Target, DUF7344 domain-containing protein from Natronomonas salina, numbered from its first residue: MARVDYLDEILHALADQQRRYALYYLQEADDEVDVESLVRQVDAWTTGKPVADLTDDELQPLLVEFRHNHLEALREAGCIEYDERSGVVRYRDPPRILEAVLNVLAPIEHPERN

Starting antibody, heavy variable domain and then light, each numbered straight through from its own first residue: VH: QVQLVQSGAEVKKPGASVKVSCKASGYKSKVKYISWVRQAPGQGIEWMGWIDLEDGETNYAQKVQGRVTMTTDRSTSTAYMDLRSLRSDDTAVYYCARLRMVDYYGTLGYLSLSVWGQGTTVTVSS VL: DVVMTQSPLSLPVTLGQPASISCRSSQSLVDKHGFNDLNWFQQRPGQSPRRLIYKAYVLSSGVPDRFSGSGSGTDFTLKISRVEAEDVGFYYCMQGTQFPLTFGGGTKVEIK

Every structure and every outcome described here comes from computation; nothing has been measured in a laboratory.

## Candidate 1: heavy Lys28Tyr

Lysine 28 sits in the first heavy-chain loop, CDR-H1, where it rests against Arg92 of the target. The change swaps a long, positively charged side chain for a broad aromatic one. Does an aromatic ring serve better beside this arginine?

Prediction: the candidate ranks about level with the starting antibody, which therefore remains the working design. Tyr28 touches Arg90 as well as Arg92, so the local contact widens. That extra contact brings no visible gain, and the contacts do not say why.

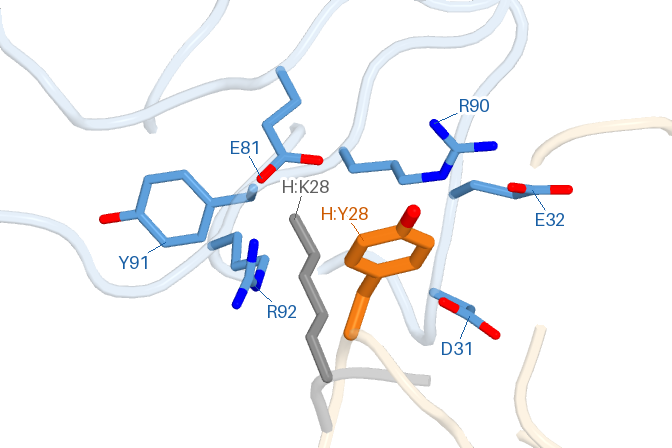
Heavy Lys28Tyr up close, with the old side chain in gray, the new one in orange, and target residues including Glu81, Arg90 and Arg92 in blue. These views use one predicted model apiece and draw its polar contacts as dashes; the discussion ignores those that don't recur across predictions.

## Candidate 2: heavy Lys28Thr

The same position is changed again, still starting from Lys28 and its contact with the target's Arg92. Threonine is short, polar and uncharged. What happens when the long side chain is cut back?

Prediction: this candidate ranks higher, and it becomes the working design. Thr28 itself has no lasting contact with the target. Nearby, heavy Val2 now touches Asp30, and the side chain of heavy Lys30 hydrogen-bonds to the backbone of Leu26 and Ala29. In exchange, heavy Arg100 gives up its salt bridge with Asp30. Losing the positive charge near Arg92 cannot be the whole reason, since tyrosine is uncharged too and gains nothing. Threonine's small size may be what helps.

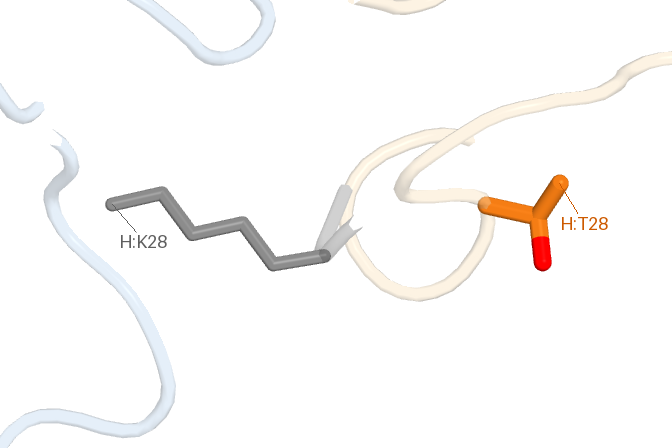
Heavy Lys28Thr up close, with the old binder laid onto the new pose and no target residue near enough to be drawn.

## Candidate 3: light Tyr57Thr

Tyrosine 57 belongs to the second light-chain loop, CDR-L2, and its ring lies against Glu112 of the target. Threonine is much smaller but can still hydrogen-bond. Can a small polar group replace the ring?

Prediction: it is a poorer predicted binder, so the working design stays as it is. Thr57 does hydrogen-bond to Glu112, and light Gly34 gains a backbone-to-backbone hydrogen bond with Asn114. On contacts alone this looks like an improvement, so the drop is not explained by them.

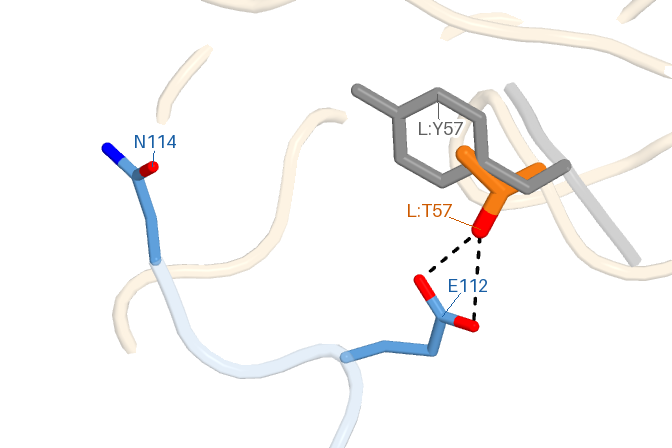
Light Tyr57Thr up close, beside Glu112 and Asn114 of the target.

## Candidate 4: heavy Val31Asn with heavy Leu113Ile

Two heavy-chain changes arrive together. Val31 is in CDR-H1 and Leu113 is in the third loop, CDR-H3; neither has a lasting contact with the target. One change turns a greasy residue polar, while the other trades one greasy residue for another of the same size. Can residues that do not touch the target matter?

Prediction: the modelled interaction gets stronger, and both changes are carried forward. Neither Asn31 nor Ile113 touches the target steadily in this model. Around them, heavy Val2 shifts from Asp30 to Asp31 and forms a backbone hydrogen bond there, and light Tyr54 hydrogen-bonds to Glu28. Heavy Tyr27 and Lys30 each lose a hydrogen bond to the target's backbone. The contacts do not account for the gain, and the pair cannot be separated.

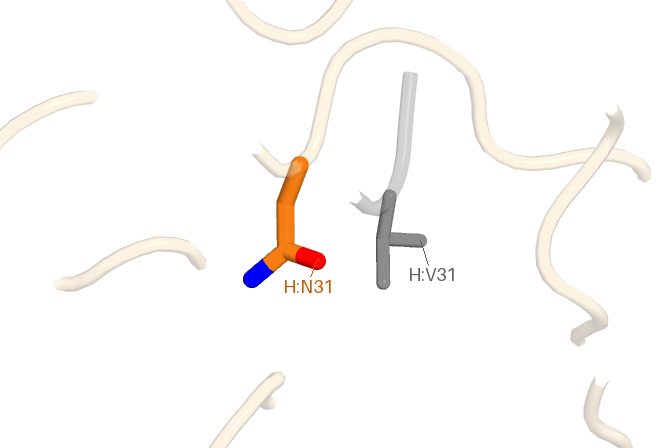
Heavy Val31Asn up close, with no target residue near enough to be drawn.

## Candidate 5: light Tyr54Leu with light Tyr57Ala

Both changes fall on the light chain, in and beside CDR-L2. Tyr54 touches Glu28 of the target and hydrogen-bonds to it, while Tyr57 lies against Glu112. Two aromatic rings give way to smaller, greasy side chains, and one hydrogen bond must go. Is that loss affordable?

Prediction: this is a better predicted binder, and it becomes the working design. Leu54 still rests against Glu28, whereas Ala57 only grazes Glu112. Light Lys55 now lies along Glu28, heavy Arg100 touches Asp30, and light Gly34 pairs backbone to backbone with Asn114. These new neighboring contacts may make up for what is lost, but the share owed to each change is unknown.

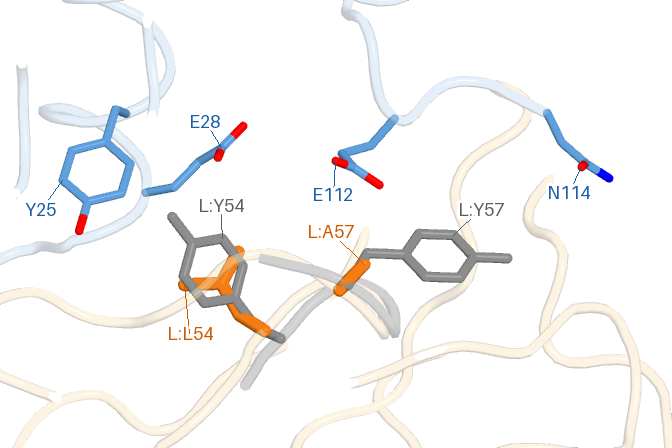
Light Tyr54Leu and Tyr57Ala up close, near Tyr25, Glu28, Glu112 and Asn114 of the target.

## Candidate 6: heavy Asp103Gly with light Leu59Phe

Heavy Asp103, in CDR-H3, uses its backbone to hydrogen-bond to the target's Asn103. Light Leu59, in CDR-L2, does the same with Tyr25. Glycine and phenylalanine each keep a backbone, so both bonds remain possible in principle. Does changing only the side chains leave the binding intact?

Prediction: the candidate ranks far lower, and the working design is kept. The model cannot settle on a reliable position for either new residue, so there are no new contacts to read. Glycine makes a chain more flexible and phenylalanine is bulkier than leucine; either could disturb the fit, and the two are not tested apart.

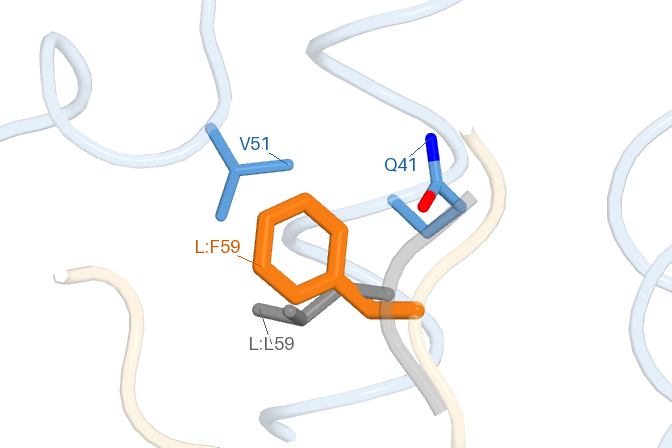
Light Leu59Phe up close, near Gln41 and Val51 of the target.

## Candidate 7: light His33Phe

Histidine 33, in the first light-chain loop, CDR-L1, rests against Pro107 of the target. Phenylalanine is also a flat ring, but a purely greasy one. Is it a fair substitute next to a proline?

Prediction: the modelled interaction gets weaker, and the change is not carried forward. Phe33 keeps the contact with Pro107, and its backbone even hydrogen-bonds to Arg113. Elsewhere, the side chain of light Arg51 loses its hydrogen bond to the backbone of Ala29. The histidine's polarity may matter here, though the contacts at this position do not show how.

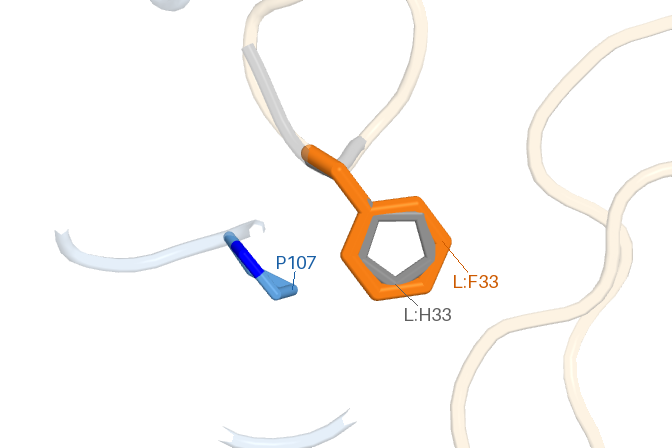
Light His33Phe up close, against Pro107 of the target.

## Candidate 8: heavy Ser29Arg

Serine 29, in CDR-H1, hydrogen-bonds to the target's Asp30. Arginine brings a positive charge toward a negatively charged residue, but it is far larger. Does the charge pay for the size?

Prediction: it ranks lower, and the working design does not move. Arg29 finds no lasting contact with the target. Heavy Arg98 trades its salt bridge with Asp30 for a hydrogen bond to that residue's backbone, while light Arg51 forms a salt bridge with Asp30 instead. Heavy Gln1 loses its backbone hydrogen bond to Glu32. The likely trouble is the bulk and charge of another arginine where a small residue sat.

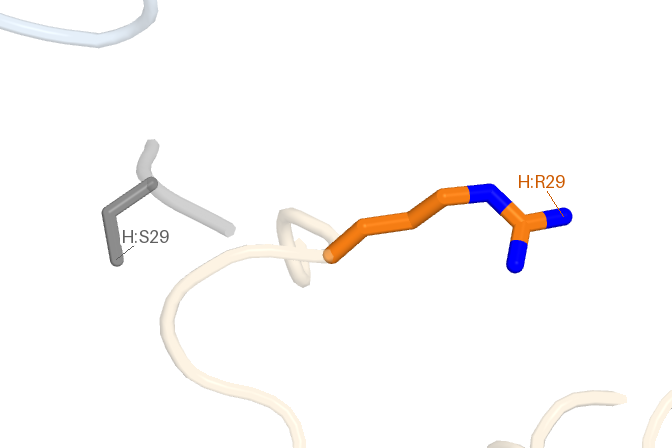
Heavy Ser29Arg up close, with the old binder laid onto the new pose and no target residue near enough to be drawn.

## Candidate 9: heavy Asn31Asp with heavy Arg98Tyr

In the working design, Asn31 of CDR-H1 now touches Asp30 of the target and hydrogen-bonds to it, and Arg98 of CDR-H3 forms a salt bridge with the same residue. One change makes position 31 negative, and the other removes a positive charge. How much does Asp30 depend on these two partners?

Prediction: this is a far poorer predicted binder, so neither change is kept. Both new residues lose steady contact with the target, and heavy Ser114 loses its hydrogen bond to Asp30. Light Arg51 picks up a salt bridge there, evidently without making up the loss. Like charges repel, and tyrosine cannot form a salt bridge, so both changes plausibly hurt, in unknown proportion.

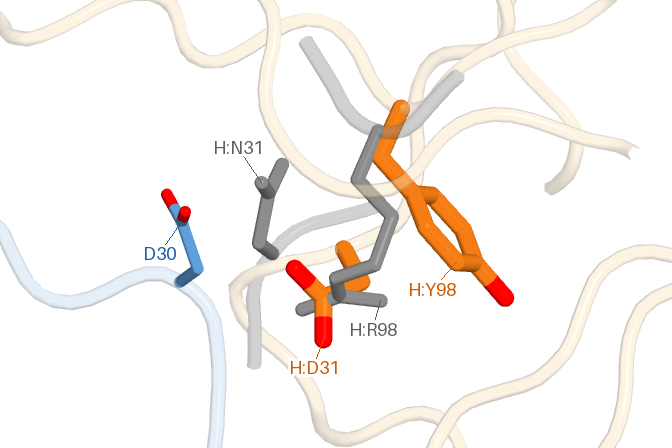
Heavy Asn31Asp and Arg98Tyr up close, around Asp30 of the target.

## Candidate 10: heavy Ser29Gly with light Val58Leu

Heavy Ser29 again starts from its hydrogen bond to Asp30. Light Val58, in CDR-L2, nestles among Tyr25, Gln41, Trp45 and Glu112 of the target. Glycine removes a side chain, while leucine slightly enlarges one. Can this interface absorb two such small adjustments?

Prediction: the candidate ranks far lower, and the working design stands. Gly29 has no lasting contact, and Leu58 keeps its neighbors except Glu112. Heavy Arg100 gains a salt bridge with Asp30, but light Gly62 loses a backbone hydrogen bond to Asp34. Glycine has no side chain to hydrogen-bond with, which may be part of the cost; the role of leucine stays open.

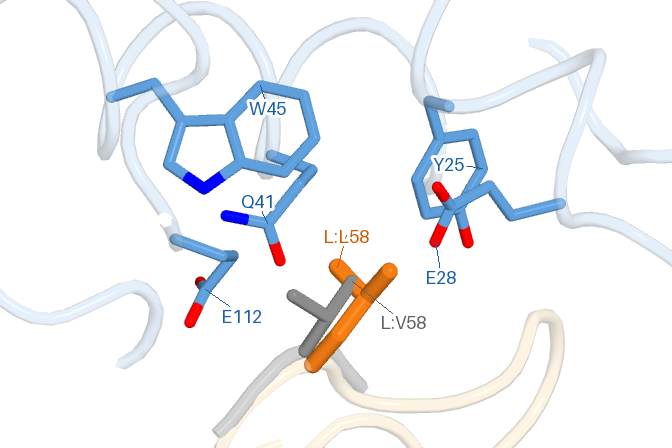
Light Val58Leu up close, among Tyr25, Gln41, Trp45 and Glu112 of the target.

## Candidate 11: heavy Tyr105His

Tyrosine 105 is in CDR-H3, with its ring against Val104 of the target. Histidine is a smaller, more polar ring. Is any ring good enough here?

Prediction: the modelled interaction becomes far weaker, and Tyr105 is retained. His105 still touches Val104, and no other contact changes, so the contact pattern alone does not reveal the problem. A smaller, more polar ring probably suits greasy Val104 less well.

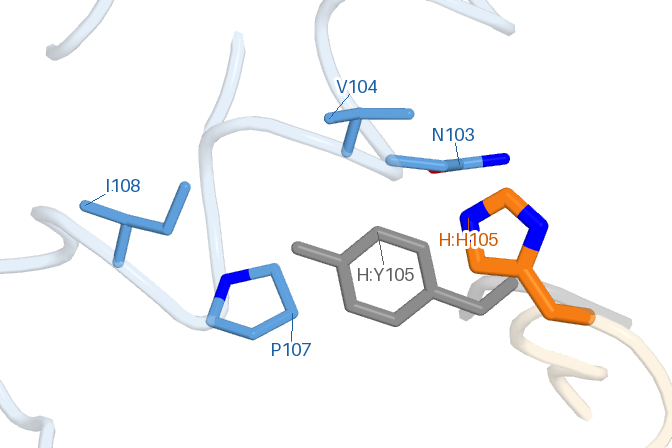
Heavy Tyr105His up close, near Asn103, Val104, Pro107 and Ile108 of the target.

## Candidate 12: heavy Tyr27Arg

Tyrosine 27, in CDR-H1, makes only a glancing contact with the target's Arg92. Arginine could reach for a negative partner, but positive residues are close by. Which influence wins?

Prediction: it ranks far lower, and the change is dropped. Arg27 does find a salt bridge with Glu81, yet it also lies against Arg90, which carries the same charge. Heavy Arg100 moves to a salt bridge with Glu28 and leaves Asp30. Repulsion from Arg90 is a plausible reason for the fall.

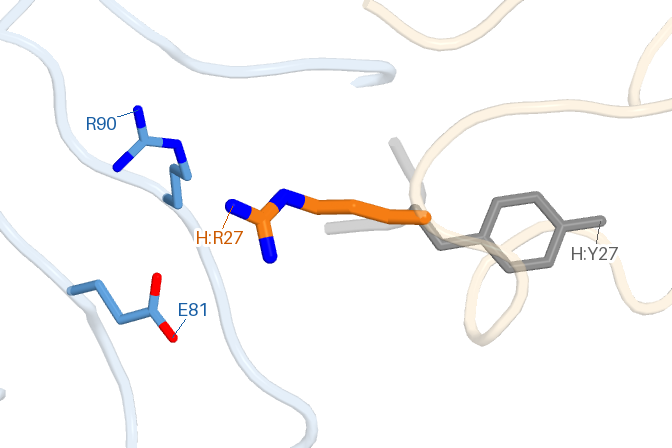
Heavy Tyr27Arg up close, between Glu81 and Arg90 of the target.

## Candidate 13: heavy Tyr110Glu

Tyrosine 110, in CDR-H3, lies against Glu28 of the target. The change puts a negative charge where a ring met a negative residue. What becomes of the interface?

Prediction: this is a better predicted binder, and it becomes the working design. Glu110 has no lasting contact with the target, while light Lys55 gains contact with His110. Simple charge matching would not suggest this result, and the contacts offer no clear explanation.

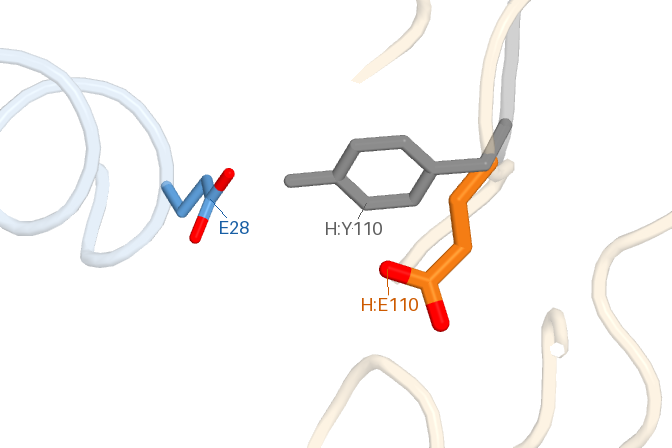
Heavy Tyr110Glu up close, near Glu28 of the target.

## Candidate 14: heavy Ser29Tyr with light Ser61Lys

Heavy Ser29 now only brushes Asp30. Light Ser61, in CDR-L2, is busier: its backbone hydrogen-bonds to Tyr25, it touches Val33, and its side chain hydrogen-bonds to Asp34, including that residue's backbone. Both serines become much larger. Is there room?

Prediction: the candidate ranks far lower, leaving the working design unchanged. Neither new side chain gets a dependable position in the model. Lysine's size at the closely engaged position 61 is a likely problem, but tyrosine at 29 may share the blame.

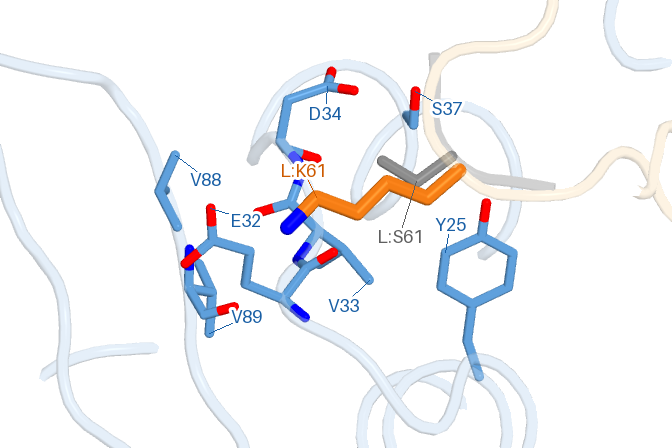
Light Ser61Lys up close, with the variant laid onto the earlier design's pose near Tyr25, Val33 and Asp34 of the target.

## Candidate 15: heavy Lys30Ile with light Phe35Thr

Heavy Lys30, in CDR-H1, forms a salt bridge with the target's Glu99. Light Phe35, in CDR-L1, spreads across His110, Glu112 and Arg113. The changes remove a charge from one and a ring from the other. Can the remaining contacts hold the complex together?

Prediction: the modelled interaction gets far weaker, and both original residues stay. The model gives neither replacement a reliable position. Isoleucine cannot form a salt bridge and threonine offers much less surface than phenylalanine, so either loss could contribute.

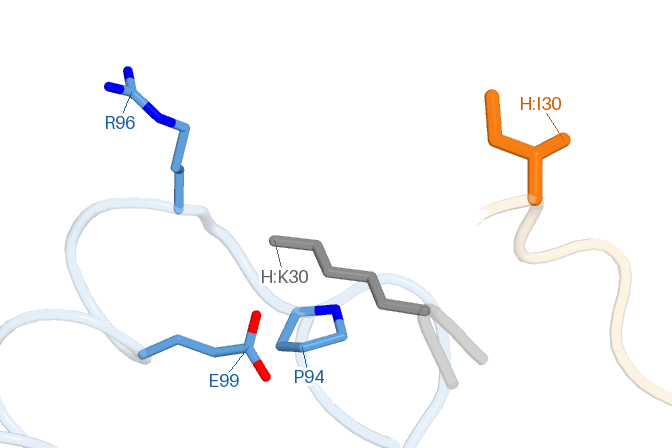
Heavy Lys30Ile up close, with the variant laid onto the earlier design's pose near Pro94, Arg96 and Glu99 of the target.

## The design that ranks highest

The best design is the one reached with heavy Tyr110Glu. It also carries heavy Lys28Thr, Val31Asn and Leu113Ile, and light Tyr54Leu and Tyr57Ala. It is predicted to be a far better binder than the starting antibody.

Final antibody, heavy variable domain and then light: VH: QVQLVQSGAEVKKPGASVKVSCKASGYTSKNKYISWVRQAPGQGIEWMGWIDLEDGETNYAQKVQGRVTMTTDRSTSTAYMDLRSLRSDDTAVYYCARLRMVDYYGTLGELSISVWGQGTTVTVSS VL: DVVMTQSPLSLPVTLGQPASISCRSSQSLVDKHGFNDLNWFQQRPGQSPRRLILKAAVLSSGVPDRFSGSGSGTDFTLKISRVEAEDVGFYYCMQGTQFPLTFGGGTKVEIK

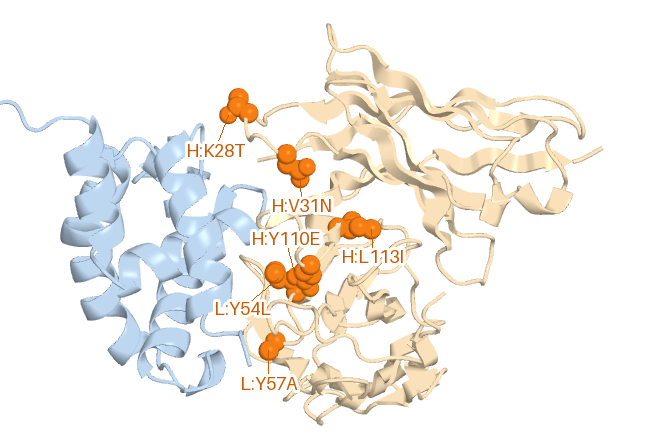
The whole final complex, with the target in pale blue, the binder in pale orange, and the side chains that differ from the start as orange spheres.

## What this target wants from a binder

The predictions favor positive side chains facing the target's acidic residues. In the final model, heavy Arg98 pairs with Asp30, heavy Lys30 with Glu99 and light Lys55 with Glu28. Replacing Arg98 or Lys30 coincides with a large fall, though each time alongside a second change. Charge needs the right place: arginine at heavy 27, beside Arg90, ranks far lower, and arginine at heavy 29 also ranks lower.

Small polar residues look best at heavy 28 and 29. Threonine beats lysine and tyrosine at 28. Serine at 29 outlasts arginine, glycine and tyrosine, although only arginine is tested alone. Asparagine at heavy 31 is favored over aspartate, again with doubt from paired changes.

Heavy Tyr105 should keep its full ring against Val104, and light His33 is preferred to phenylalanine beside Pro107. Light Phe35, Val58, Leu59 and Ser61 also appear worth keeping, as every candidate that alters one of them falls far, but none is tested alone.

Light 54 and 57 accept leucine and alanine as a pair, while threonine at 57 does worse. Heavy 110 favors glutamate over tyrosine for reasons the contacts leave open. The broader caution is that an added contact is no guarantee: several candidates gain one and still rank lower.